Design review of a minibinder for a Cyperoideae pectinesterase inhibitor domain-containing protein

The starting design was a 69-residue minibinder that laid two helices across a largely helical face of the target, a pectinesterase inhibitor domain-containing protein from Cyperoideae.

Target sequence: MCAKTTYTRVCVFSLSPYKITITNSTINLARAAVSVSLDAARSASSLVTRLSSNGVLTPSETFAVRDCVPTMGDSVMVLQKSLDTMVTLKESKLAGNWMEMDNIKTWVSAAMTDENTCMSGFTGGEIAAKRLKRKVMDAMQRTSNALALLALIGPGST

Starting design: MEILEEYIKYLEEKIKRYIERFEKNAKRFERNKGKASPENLKNQIEDIESALEKIKRYAKRLEEAKKQQ

All structures and binding effects described here are computed estimates that only experiments could confirm.

At one end of the interface, binder I3 and Y7 rested on target P59 and F63, while binder Y10, K14, Y58 and R61 gathered around target D67. In the middle, binder R21 and K54 formed salt bridges with target D114 and D74, respectively. At the other end, binder R28, N32, N40, N43 and D47 covered target M99, D102, N103, T106 and W107. Each candidate was made from and compared with the reference, meaning the best design up to that point. All substitutions are in the binder.

Candidate 1. Y10R, in the first helix, was predicted to be highly advantageous. The tyrosine had packed and hydrogen-bonded against target D67, whereas the arginine lay against T123 in a target loop. Binder Y18 also gained contacts with target T113 and T117, although I3 left target P59. The long, flexible arginine may have let the helix settle more favorably. This candidate became the reference.

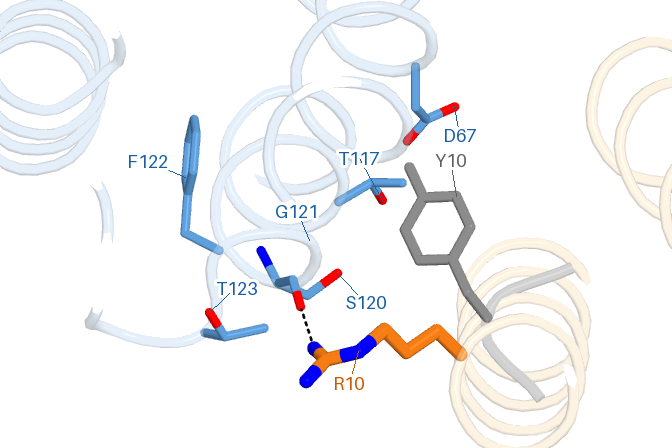
Y10R beside target D67, S120, G121 and T123, with the old side chain in gray, the new one in orange and target residues in blue. Each close-up shows one of several predicted models, with close polar atoms joined by dashes; the discussion ignores those that don't recur across predictions.

Candidate 2. N43W, in the second helix, was predicted to be tolerated, with no clear gain or loss. Asparagine and tryptophan both packed against target W107, and the larger ring found no additional partner. The substitution was not kept.

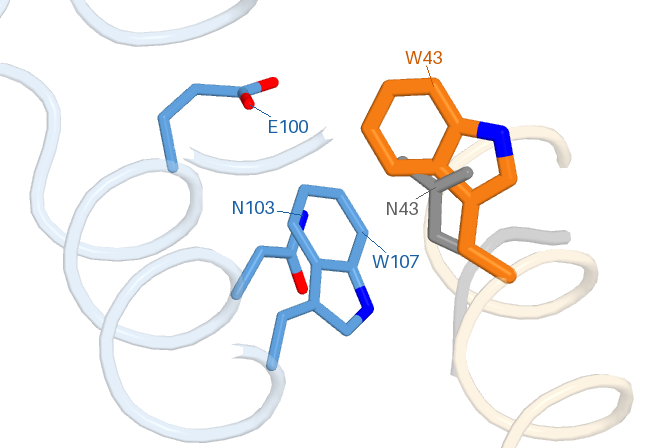
N43W with target E100, N103 and W107.

Candidate 3. For K54Y/R61K, the predicted effect was severely damaging. Y54 still touched target D74 and hydrogen-bonded to the backbone of P70, but lacked the lysine's salt bridge to target D114. K61 lost the arginine's salt bridge to target D67 and had no stable partner. Removing charge pairs from this acidic surface probably hurt, though the two second-helix substitutions could not be separated.

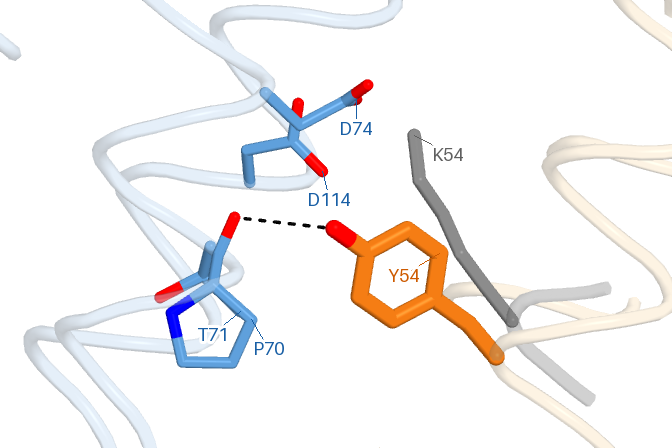
K54Y with target P70, T71, D74 and D114.

Candidate 4. R21D, midway along the first helix, was also predicted to be severely damaging. The arginine had packed on target A110, but the aspartate only grazed A110 and T113, and binder Y18 lost its hydrogen bond to target T117. Aspartate may simply have been too short to cover this patch.

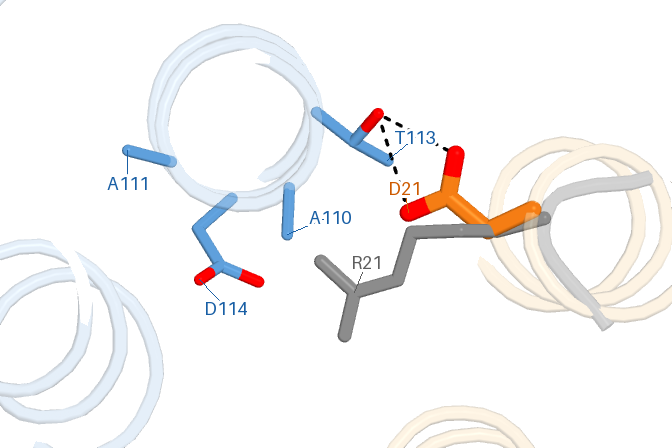
R21D with target A110, T113 and D114.

Candidate 5. Together, K24R/A36L/N43Y/D47I were predicted to do severe damage. R24 remained at the margin, loop residue L36 packed on target M99, and Y43 stayed against target W107. I47 packed on target T106 and A110 but gave up the aspartate's hydrogen bond to W107, and binder K54 lost its salt bridge to target D114. The added hydrophobic contact apparently did not make up for these polar losses, but no single substitution could be blamed.

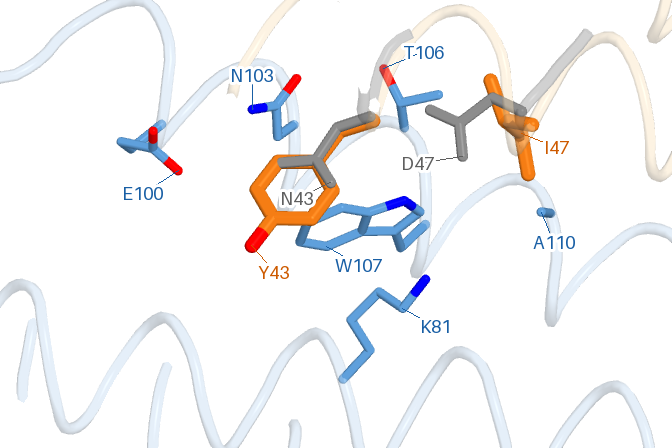
D47I and N43Y with target N103, T106, W107 and A110.

Candidate 6. Y7A/R10Y came out as severely damaging in the prediction. A7 no longer reached target F63, and Y10 moved from the arginine's site on target T123 to F63 and D67. Binder Y18 lost contacts with target T113, D114 and T117. This undid much of what candidate 1 had gained, suggesting that position 10 influenced how the first helix sat.

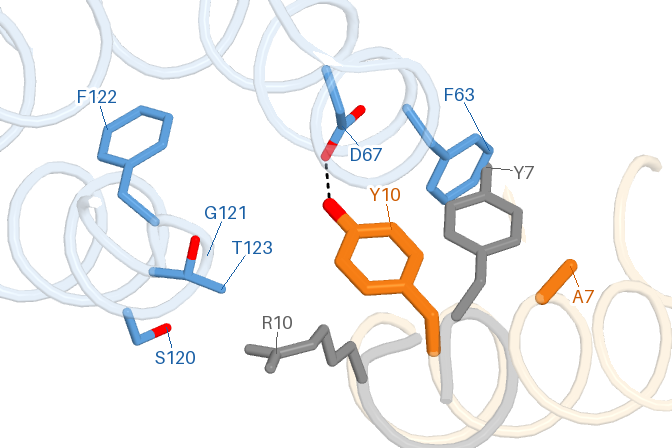
R10Y and Y7A with target F63, D67 and T123.

Candidate 7. Q44V, in the second helix, was predicted to be severely damaging. The glutamine had only brushed target M99 and N103, and the valine made no lasting contact, so direct interactions explained little. Elsewhere, binder Y18, R28 and K54 lost contacts with target T117, N103 and D114, respectively. Valine, being β-branched, suits helices poorly and may have disturbed the binder's shape.

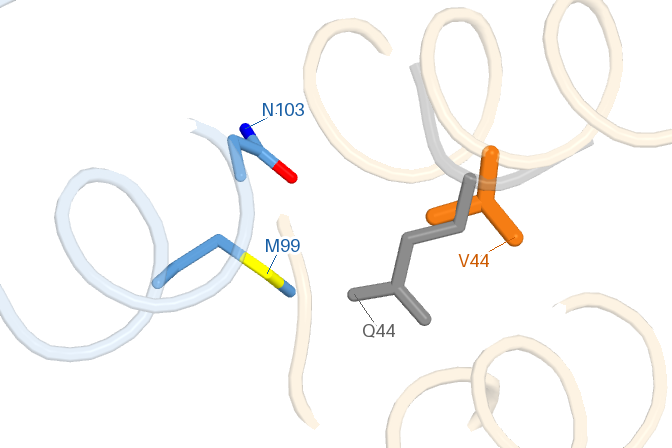
Q44V with target M99 and N103.

Candidate 8. The second-helix pair N40D/Y58R was predicted to be advantageous. D40 kept the asparagine's packing on target M99 and hydrogen bond to N103. Y58 had hydrogen-bonded to target D67 and packed on D67 and T117, whereas R58 formed a salt bridge with D67 and a hydrogen bond to T71. The new charge pair was a plausible source of the gain, but neither substitution was tested alone. Both were carried into the new reference.

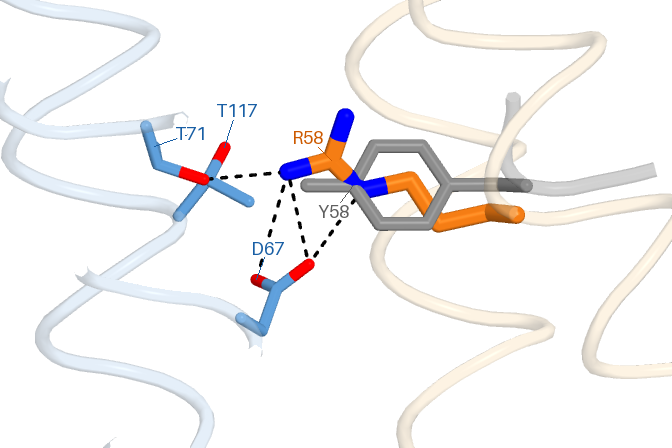
Y58R with target D67, T71 and T117.

Candidate 9. Y7A/R21W was predicted to be tolerated, leaving the design about level with the reference. This time A7 kept contact with target F63. W21 gave up the arginine's hydrogen bonds to target S109 and T113 but packed across T106, S109, A110 and T113. A broad ring over these small side chains may have compensated for the lost bonds. Neither substitution was kept.

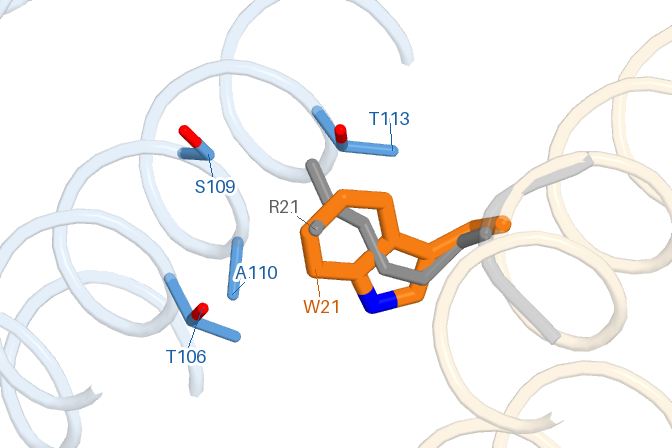
R21W with target T106, S109, A110 and T113.

Candidate 10. R10Y on its own was predicted to be severely damaging. The arginine had hydrogen-bonded to the backbone of target S120 and packed on G121 and T123. The tyrosine still touched G121 but otherwise turned to target D67. This reversal agreed with candidate 1, and suggested that position 10 was better spent on S120 and the adjoining loop than on the already well-attended D67.

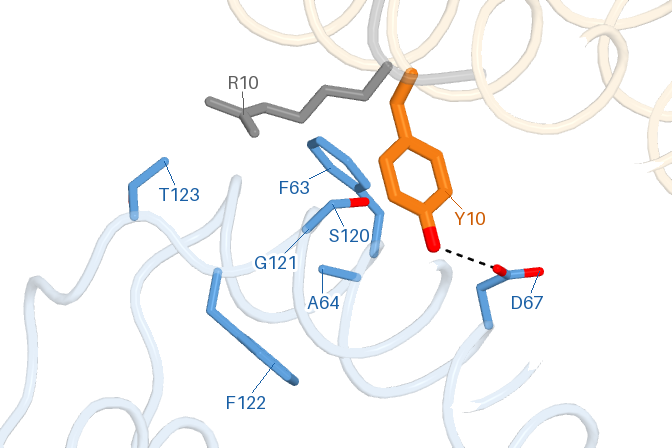
R10Y with target D67, S120, G121 and T123.

Candidate 11. With R21S/K54Y, the prediction was again one of severe damage. In the reference, R21 had engaged target S109, A110 and T113, while K54 had packed on target D74 and paired with D114. The variant could not be placed on the target with confidence, so its contacts were unknown. Weakening both helices at the middle of the interface may have been too much.

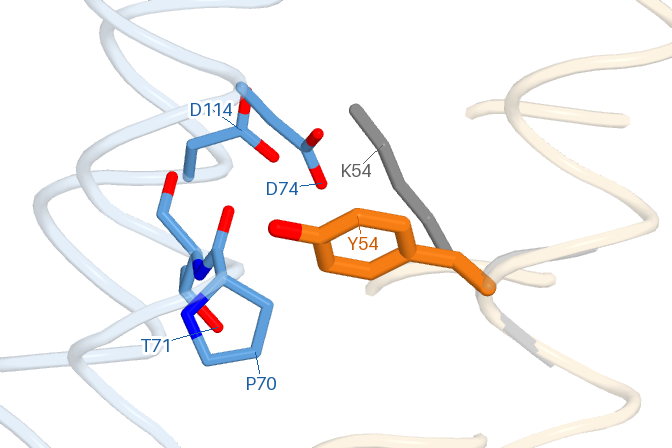
K54Y with target P70, T71, D74 and D114, with the variant laid onto the earlier design's pose.

Candidate 12. Y18T/R28L, both in the first helix, was predicted to be severely damaging. Y18 had packed on target T113 and T117 and hydrogen-bonded to D114. R28 had paired with target D102 and hydrogen-bonded to N103 and T106. No reliable binding arrangement emerged for the variant. Threonine lacks tyrosine's reach and leucine lacks arginine's polar tip, so either loss, or both, could have been responsible.

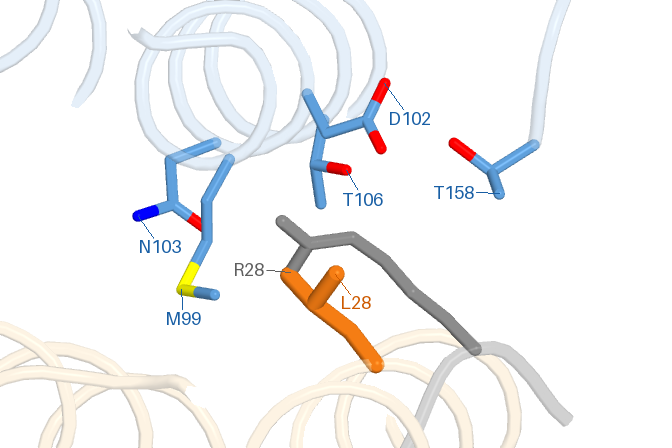
R28L with target D102, N103 and T106.

Candidate 13. R58F was predicted to be damaging. The phenylalanine packed on target D67 and T71, but could form neither the arginine's salt bridge to the former nor its hydrogen bond to the latter. Binder Y7 gained a hydrogen bond to D67, while R10, Y18 and R21 each lost some contact with the target. In this setting, the charged side chain appeared to suit the site better.

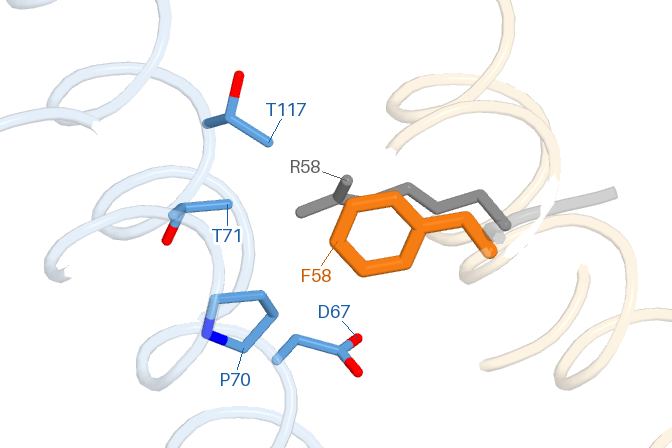
R58F with target D67, P70, T71 and T117.

Candidate 14. The combination Y7A/R10Y/N25D/Q68M was likewise predicted to be damaging. A7 stayed on target F63, D25 barely reached target T106, and position 68 remained away from the interface. Y10 again traded target S120 and T123 for F63 and D67, and binder K14 lost its salt bridge to D67. The result fitted the earlier pattern at position 10, although the other substitutions may have contributed.

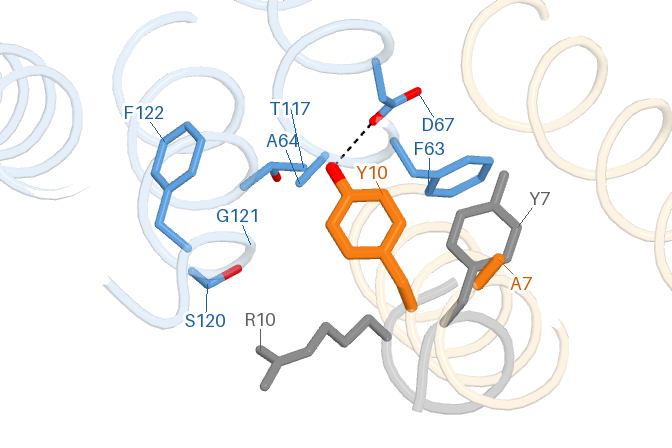
R10Y and Y7A with target F63, D67, S120 and G121.

Candidate 15. Severe damage was predicted for N43D/D47F. D43 stayed on target W107 and added a salt bridge to K81. F47 packed on target T106, W107 and A110, but lost the hydrogen bond to W107, and binder Y18 no longer packed on target T113 and T117. As in candidate 5, a hydrophobic residue at 47 accompanied a poor result, hinting that the aspartate's bond to the indole mattered more than extra bulk.

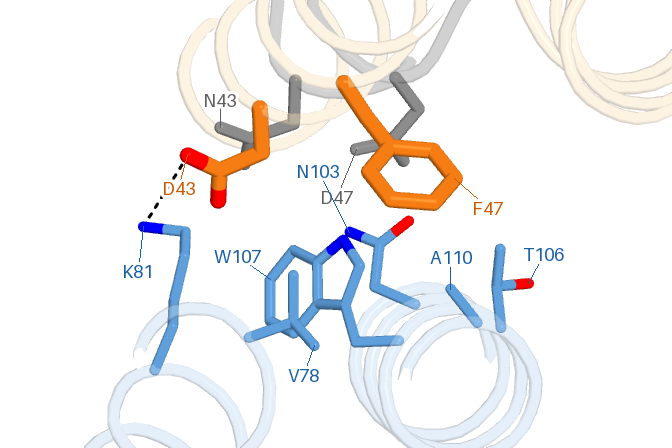
D47F and N43D with target K81, T106, W107 and A110.

Candidate 16. R21E/N43Y/Q44M/R58F was predicted to be advantageous. E21 kept packing on target A110, but lost the arginine's hydrogen bonds and sat near the like-charged target D114. Y43 packed on target W107, M44 had no steady target partner, and F58 packed on target D67 without a salt bridge. Binder Y7 and R61 gained contacts with D67. These changes did not readily explain the gain, particularly as R58F alone had been predicted to be damaging. All four were kept as a set, with none singled out for credit.

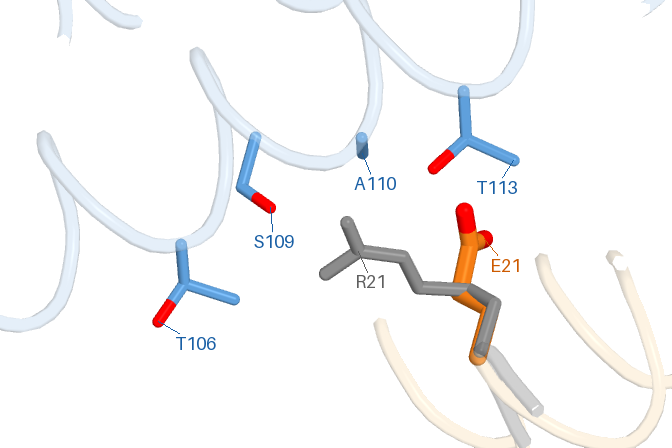
R21E with target T106, S109, A110 and T113.

Candidate 16 was the best design overall. It differed from the start by Y10R/R21E/N40D/N43Y/Q44M/Y58F, and was predicted to be far better, with a confidently modelled interface.

Final design: MEILEEYIKRLEEKIKRYIEEFEKNAKRFERNKGKASPEDLKYMIEDIESALEKIKRFAKRLEEAKKQQ

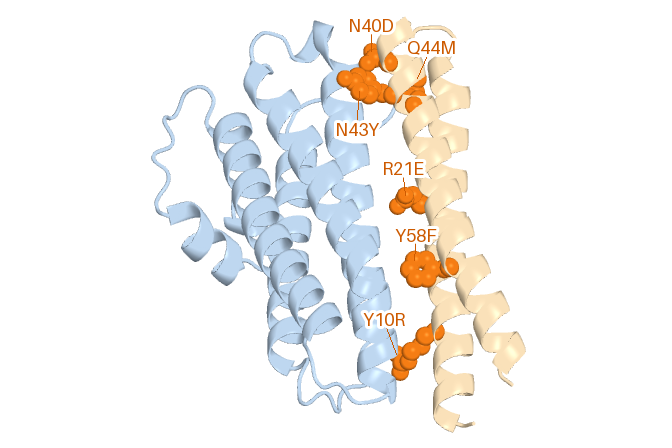
The final complex, with the target in pale blue, the binder in pale orange and side chains that differ from the start as orange spheres.

For this target, the predictions favored long, basic side chains along an acidic face, supported by aromatic packing. The clearest preference was for arginine over tyrosine at binder position 10, reaching target S120, G121 and T123. The better designs also retained binder K14 and R61 at target D67, K54 between target D74 and D114, R28 at target D102, N103 and T106, Y18 on target T113 and T117, and D47 bonded to target W107. Support for these was less direct, since they were changed only in combination or, for K14, not at all.

Other binder positions allowed more choice. Position 21 appeared to need enough length to pack on target A110, as arginine, tryptophan and glutamate did, rather than a particular charge. Position 43 accepted asparagine or an aromatic ring against target W107. At 58, the predictions favored arginine over phenylalanine in the direct comparison, and phenylalanine succeeded only with its accompanying substitutions. They argued against aspartate at 21 and valine at 44 and, less conclusively, against serine at 21 or trading the polar contacts at 28, 47 and 54 for hydrophobic or aromatic bulk.